# Mutating a minibinder against plant profilin

The binder covers a patch of plant profilin, an actin-binding protein, where strands and loops lie flanked by helices. This surface mixes nonpolar side chains, exposed backbone and charged groups, and the 66-residue minibinder lays two helices across it.

Target sequence: MSWQAYIDDHLLATLPGGGQLTHAAILGQDGGLWASSPDFPEVSEDEVTAIMKGFDDAAALAATGLRIGGEKYMVVAGEPGEAIRGKKGPGGVTIKKTATALVFGIYDEGVTGSECNVVVENLGDYLKDQGI

Starting binder sequence: SRARYEALLAEVAREQVALFKPWYAGERAEAGEGPATPEEEREAIRELLEYLRPDIEDLAMRRLLQ

Structure prediction before any mutation:
């Protein structure tokens, strides 16, 4: 299965509530793009660095805000070392860390944080089970 | 059990408030405002927890089922 198929067939699949993630991507932990939805924001090297540090220090990330493509999210409680979650208005983001990658899901109104967490973290857990 | 779930809700809420306080202070500073009064902070926290109720409930449930 190609990396793009993980985007198209898993992350962007219709969710239980009938909605869909707005954006999705898989990046290497160095910031290299493996695959993404067509309009996924460009994640800068500084943003990836802050995200990687946030897995070990969520409070420090929370203080400055979670930034993705220049968009600022309020950090919400997540799973230390495993997943970072953010909220902005009616939408949000989930970032799941694997051994080598970062799995991103971004949603707007019509999708719940719970739905986003499930689809992003399930794919991340699957990739971890495959040694990725 | 119901009692363990309620304890997890309280724990997650406390974690969330701890993450929120430095964020809120930063947002106020960016807006050119001074430190929040105790009353302002309590109201901001109340609004936060209502805004994040589904997320707090979801995380508490995930921890309960682990």
């Amino acid at each position: 299965m190609s990396w793009q198929a993980y985007i198209d067939d898993h992350l962007l699949a219709t969710l239980p509530g009938g909605g869909q993630l707005t954006h999705a991507a898989i990046l290497g932990q160095d910031g290299g793009l493996w695959a993404s939805s067509p309009d996924f924001p460009e994640v800068s090297e500084d943003e990836v660095t802050a995200i990687m540090k946030g897995f070990d220090d969520a409070a420090a990330l929370a203080a400055t805000g979670l930034r993705i493509g220049g968009e600022k999210y309020m950090v919400v409680a997540g799973e230390p070392g495993e997943a970072i979650r953010g909220k902005k208005g009616p939408g949000g983001v989930t970032i799941k860390k694997t051994a080598t990658a970062l799995v991103f899901g971004i949603y707007d109104e019509g999708v719940t944080g719970s739905e986003c967490n499930v689809v992003v973290e399930n794919l991340g857990d699957y990739l971890k089970d495959q040694g990725i | 059990s119901r009692a363990r779930y309620e304890a997890l809700l309280a724990e997650v809420a406390r974690e969330q408030v701890a993450l929120f306080k430095p964020w809120y202070a930063g947002e106020r500073a960016e807006a050119g405002e001074g430190p929040a009064t105790p009353e302002e902070e309590r109201e901001a926290i109340r609004e936060l927890l209502e805004y994040l109720r589904p997320d707090i409930e979801d995380l508490a449930m995930r921890r309960l089922l682990q």

Every structure and binding outcome described here is computed, and none is measured. Each mutant is made from the current lead, the best design up to that point, which at first is the starting binder.

1. Compare the E30K mutant with the current lead: which is predicted to bind profilin more tightly? Prediction: The current lead. Glu30, in the binder's first helix, forms a salt bridge with target Lys72. Lysine instead puts a positive charge near target Arg67 and Lys72, probably turning attraction into repulsion.

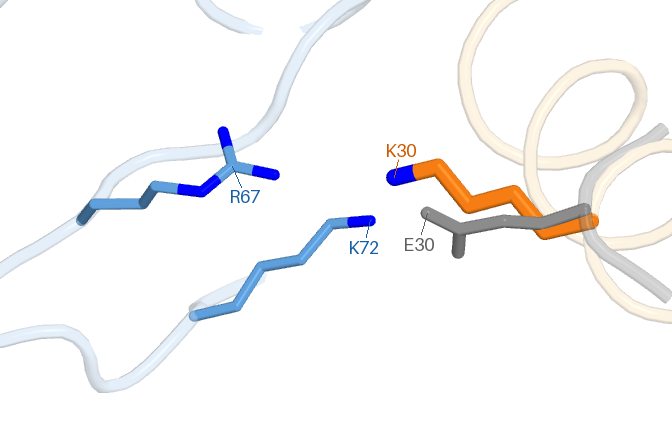
E30K, with the old side chain in gray, the new one in orange, and target Arg67 and Lys72 in blue. These views use one predicted model apiece and draw its polar contacts as dashes; only those that persist from model to model count as bonds in the text.

2. Does L48F improve predicted binding? Prediction: No, it is a regression. Leu48, in the binder's second helix, rests against target Met74, as does phenylalanine. However, binder Phe20 loses its own contact with Met74, and binder Tyr51 no longer nestles against target Gly89. The larger ring may disturb its neighbours.

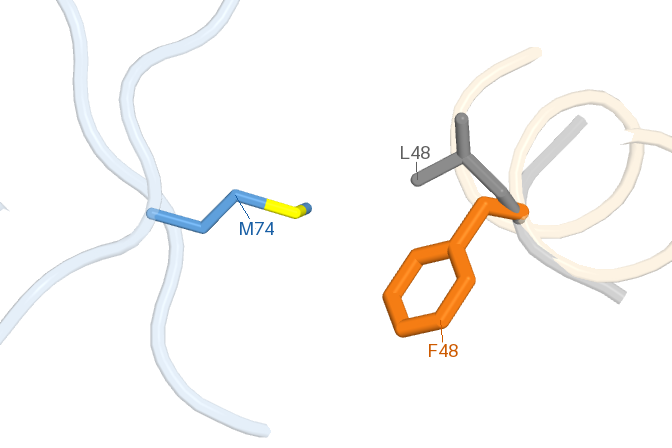
L48F beside target Met74.

3. Would the W23R mutant be expected to bind less well than the current lead? Prediction: Yes, far less well. Trp23, in the binder's first helix, lies against target Gly65, Lys72, Tyr73 and Met74. With arginine, the binder cannot be placed reliably, so its new contacts are unknown. A flexible, charged chain is presumably a poor substitute for the broad ring.

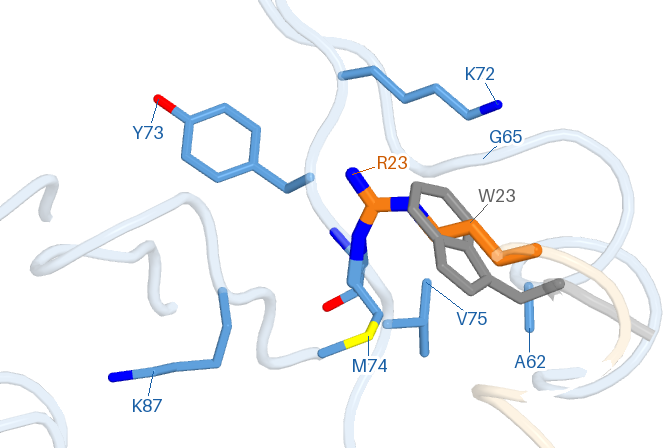
W23R among target residues including Gly65, Lys72, Tyr73 and Met74.

4. Is Q16F a mutation I'd regret ordering, going by modelled binding? Prediction: Not really; binding is about the same. Gln16, in the binder's first helix, touches target Val76 and hydrogen-bonds to the backbone of Val75 and Ala77. Phenylalanine gives up those bonds and leans on Val76 and Ala77, while binder Leu19 gains contact with target Ala59 and Val76. The added nonpolar contact may offset the loss.

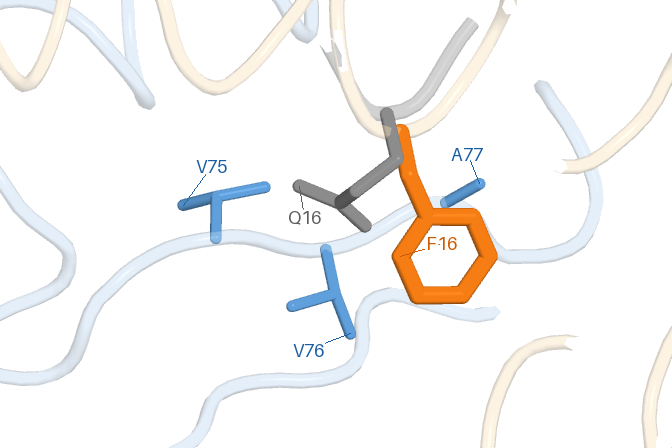
Q16F with target Val75, Val76 and Ala77.

5. Is the Q16R mutant modelled as a weaker or stronger partner for profilin? Prediction: Weaker, it appears. Arginine trades glutamine's hydrogen bonds for bonding to the backbone of target Val76, but brings its charge close to target Arg85. Binder Leu52, Asp55 and Leu59 also lose some packing. Repulsion is a plausible cause.

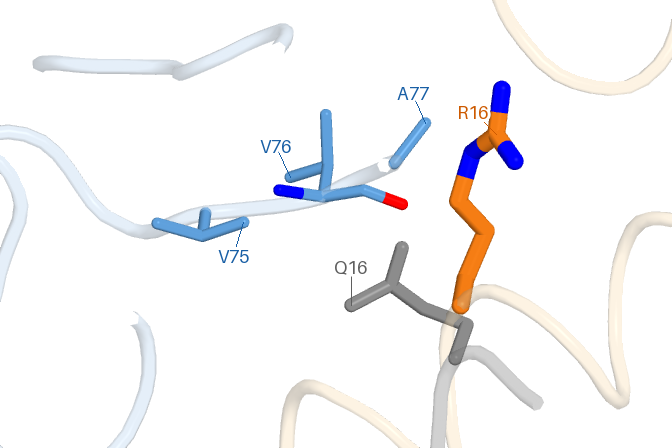
Q16R next to target Val75, Val76 and Ala77.

6. Is the R63P mutant predicted to bind less well than the current lead? Prediction: Yes, less well. Arg63, late in the binder's second helix, hydrogen-bonds to the backbone of target Gly78. Proline makes no lasting contact and may distort the helix. Binder Leu59 also loses Gly78, and a new salt bridge from binder Arg62 to target Glu79 apparently fails to compensate.

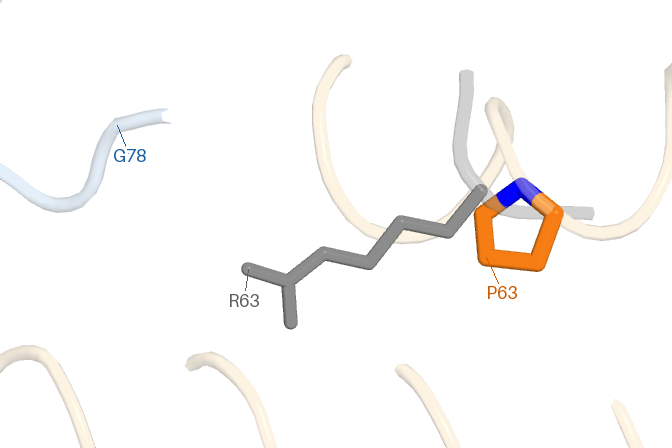
R63P near target Gly78.

7. Between the L19V mutant and the current lead, which is expected to bind more tightly? Prediction: The current lead. Leu19, in the binder's first helix, reaches target Ala58, Ala62 and Ala77. Valine keeps only Ala62, and binder Gln16 loses its hydrogen bond to target Val75. Valine branches close to the backbone, which may suit this helical site poorly.

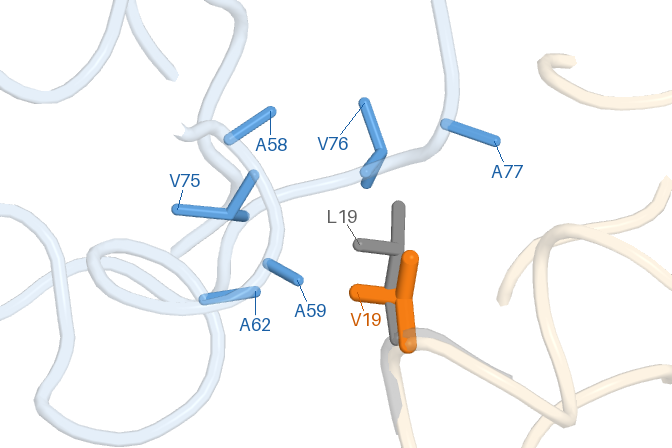
L19V facing target residues including Ala58, Ala62 and Ala77.

8. Do E15Q and Y51W together improve computed binding? Prediction: No; it is neither better nor worse. Glu15, in the binder's first helix, only grazes target Ala77, and glutamine makes no persistent contact. In the second helix, tryptophan keeps Tyr51's contacts with target Met74 and Lys87 but loses the packing and backbone hydrogen bond at Gly89. The contacts do not explain why these losses are tolerated.

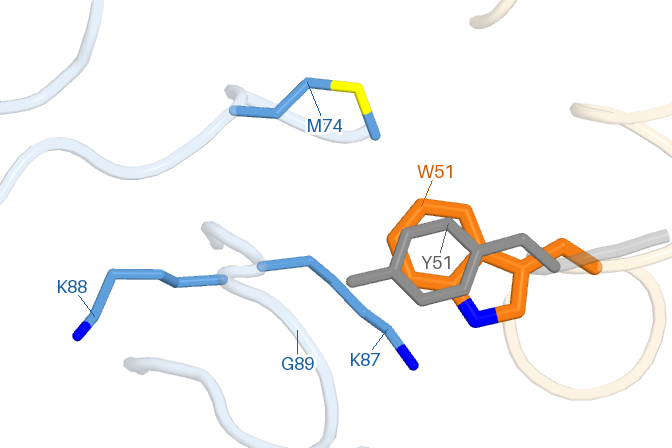
Y51W with target Met74, Lys87, Lys88 and Gly89.

9. Would the Q16S mutant be expected to bind less well than the current lead? Prediction: No, it would bind better, and it becomes the current lead. Serine gives up glutamine's hydrogen bonds and only brushes target Ala77. Binder Leu19 gains target Ala59 and Val76, but it does so with Q16F and Q16R too, so that alone cannot explain the gain. A small side chain may simply fit more easily.

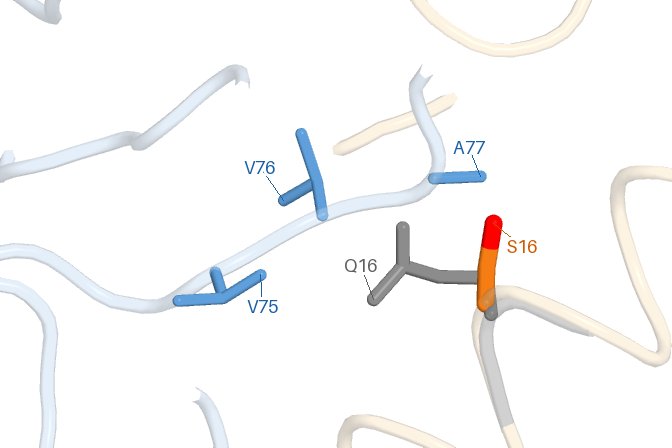
Q16S alongside target Val75, Val76 and Ala77.

10. Would I regret ordering Y51W alone, judging by predicted binding? Prediction: Probably; binding gets worse. Tryptophan again holds target Met74 and Lys87 while losing the packing and hydrogen bond at Gly89, plausibly because it lacks tyrosine's hydroxyl. The cost seems to depend on context, since the earlier, neutral mutant carries Gln15 and Gln16 in the binder.

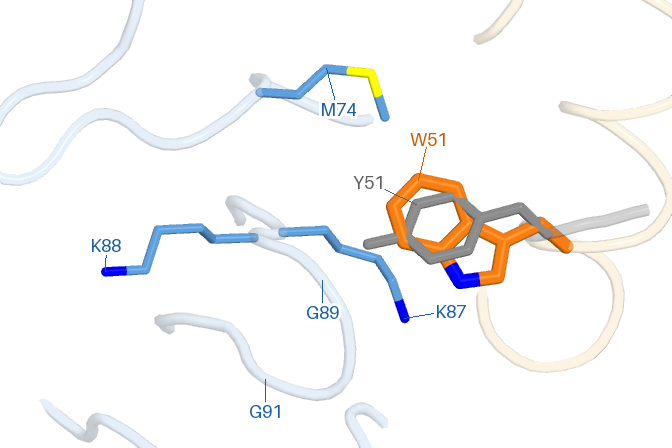
Y51W amid target Met74, Lys87, Lys88, Gly89 and Gly91.

11. Is the L59W mutant predicted to be a weaker or stronger partner? Prediction: Apparently neither, so the current lead stays. Leu59, in the binder's second helix, sits against target Ala77 and Gly78. Tryptophan meets target Val76, Ala77 and Arg85, which looks like an even exchange.

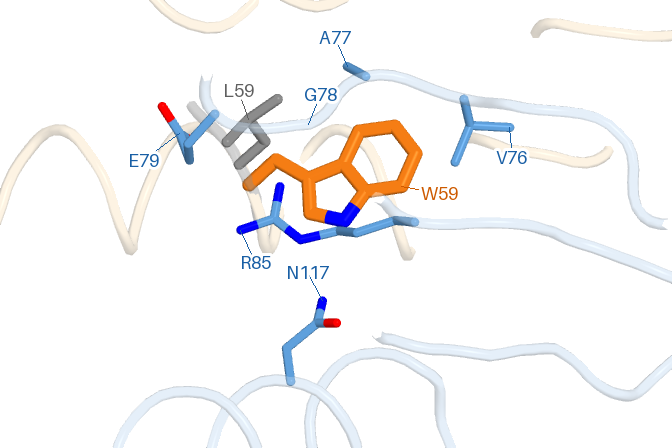
L59W with target residues including Val76, Ala77, Gly78 and Arg85.

12. Is the L19N mutant computed to bind less well than the current lead? Prediction: No, about as well, though it is not carried forward. Binder Leu19 touches target Ala58, Ala59, Ala62 and Val76, whereas asparagine retains only Ala62. The contacts leave this tolerance unexplained, and it suggests that lost packing is not the whole reason for valine's result.

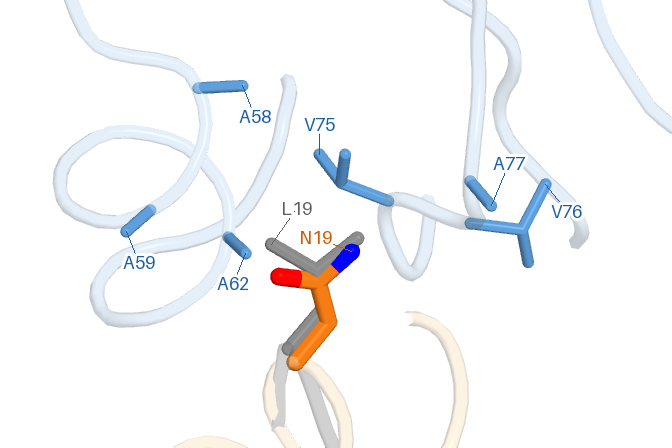
L19N opposite target residues including Ala58, Ala59, Ala62 and Val76.

13. Compare the W23E mutant with the current lead: which is modelled to bind more tightly? Prediction: The current lead, by a wide margin. Glutamate removes the ring that covers target Gly65 and Lys72 through Met74, and no dependable bound arrangement emerges. Since either charge fares badly here, tryptophan's large nonpolar face is probably what matters.

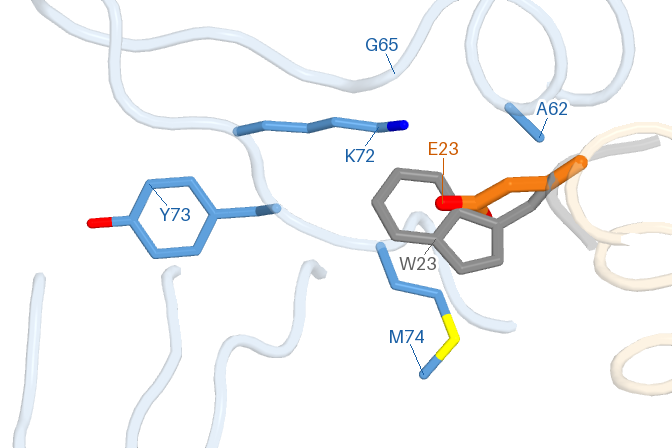
W23E with target Ala62, Gly65, Lys72, Tyr73 and Met74.

14. Do L52D and D55W together improve predicted binding? Prediction: No, they bring a large regression. In the binder's second helix, Asp52 replaces leucine's packing against target Val76 and Lys87 with a salt bridge to Lys87. Trp55 gives up aspartate's bridge to that lysine and spreads over target Val76, Arg85, Lys87, Gly113 and Asn117. Binder Tyr51 meanwhile loses its packing. Burying a charge or dislodging Tyr51 could be responsible, but neither mutation is tested alone.

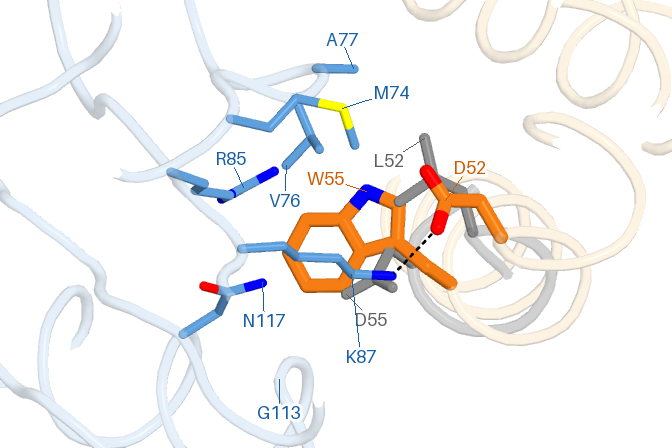
L52D and D55W among target residues including Val76, Arg85, Lys87, Gly113 and Asn117.

15. Would the G26N mutant be expected to bind less well than the current lead? Prediction: No, it would bind better, so G26N joins Q16S in the current lead. Gly26, in the binder's first helix, has no consistent contact with profilin. Asparagine hydrogen-bonds to the backbone of target Ala63, probably adding an anchor, and replacing glycine may also steady the helix.

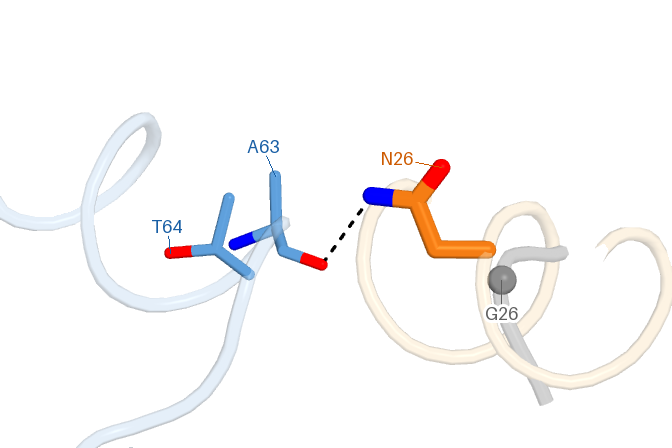
G26N beside target Ala63 and Thr64.

16. Is L19V with E27W a mutant I'd regret ordering, going by computed binding? Prediction: Probably; binding gets far worse. Valine keeps target Ala58 and Val76 but loses Ala59, Ala62 and Ala77. Further along the binder's first helix, tryptophan removes Glu27's salt bridge with target Lys72 and finds no stable partner. Both mutations may contribute, though their shares cannot be separated.

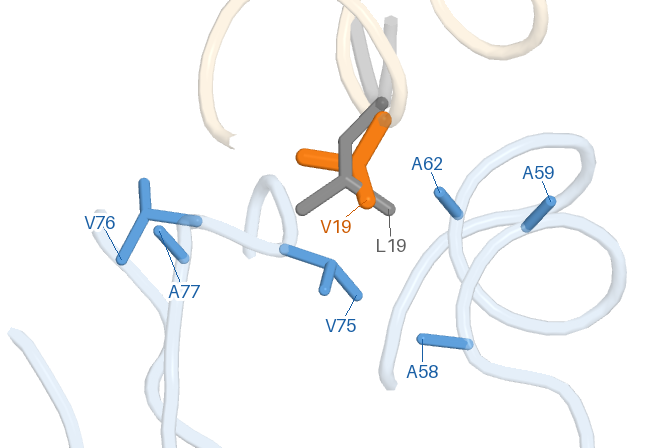
L19V with target residues including Ala58, Ala59, Ala62, Val76 and Ala77.

17. Do S16N and G34E together make a weaker or stronger predicted partner? Prediction: Stronger, it appears, and both are kept. Where serine only skims target Ala77, asparagine settles against it and hydrogen-bonds to its backbone, although binder Leu19 loses target Ala59. Binder position 34 lies in a loop and makes no lasting contact before or after. Asn16 offers the more direct explanation, but neither mutation can be credited alone.

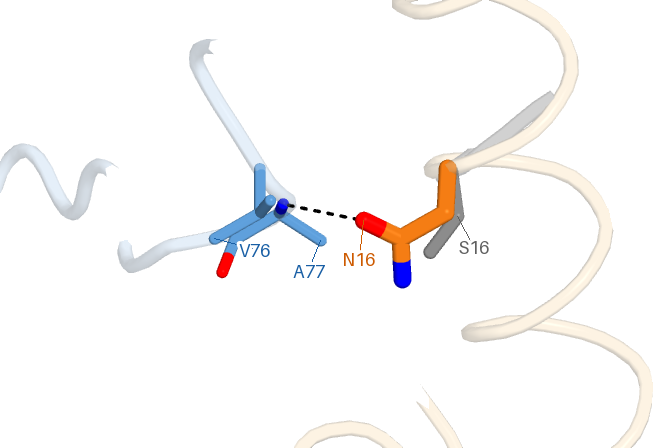
S16N next to target Val76 and Ala77.

The best design overall carries Q16N, G26N and G34E relative to the start. It is predicted to bind far better than the starting binder, with a confidently modelled interface.

Final binder sequence: SRARYEALLAEVARENVALFKPWYANERAEAGEEPATPEEEREAIRELLEYLRPDIEDLAMRRLLQ

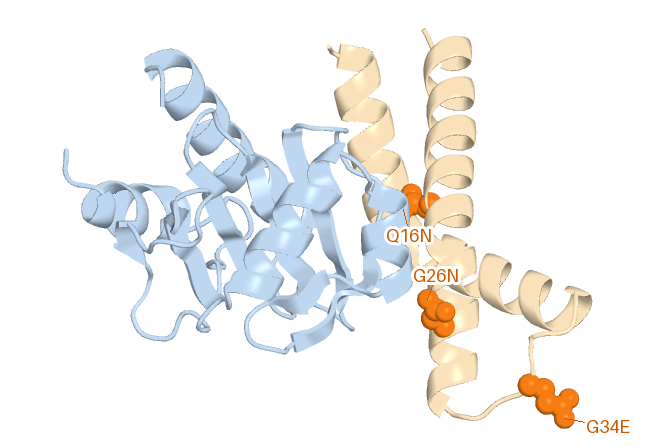
The final complex, with profilin in pale blue, the binder in pale orange and the side chains that differ from the start as orange spheres.

What does profilin want from a binder? The predictions favor a nonpolar core over target Met74 and Val76, formed by binder Phe20, Trp23, Leu48, Tyr51 and Leu52. The clearest preference is for the broad ring of Trp23. Leucine is favored over phenylalanine at 48, and tyrosine, which bonds to the backbone of target Gly89, is the safer choice at 51.

Around that core, they favor acidic side chains facing the target's lysines: binder Glu27 and Glu30 at target Lys72, and binder Asp55 at target Lys87, although only Glu30 is tested alone. They also favor polar groups that reach the target's backbone, as binder Asn26 and Arg63 do. Binder position 16 does best with a compact polar residue, while 59 accepts leucine or tryptophan.

In the binder, the predictions argue against a charge at 23, a positive charge at 16 or 30, proline at 63, valine at 19 (where asparagine is tolerated), and Asp52 combined with Trp55. None of the mutants that introduce a larger aromatic side chain improves predicted binding.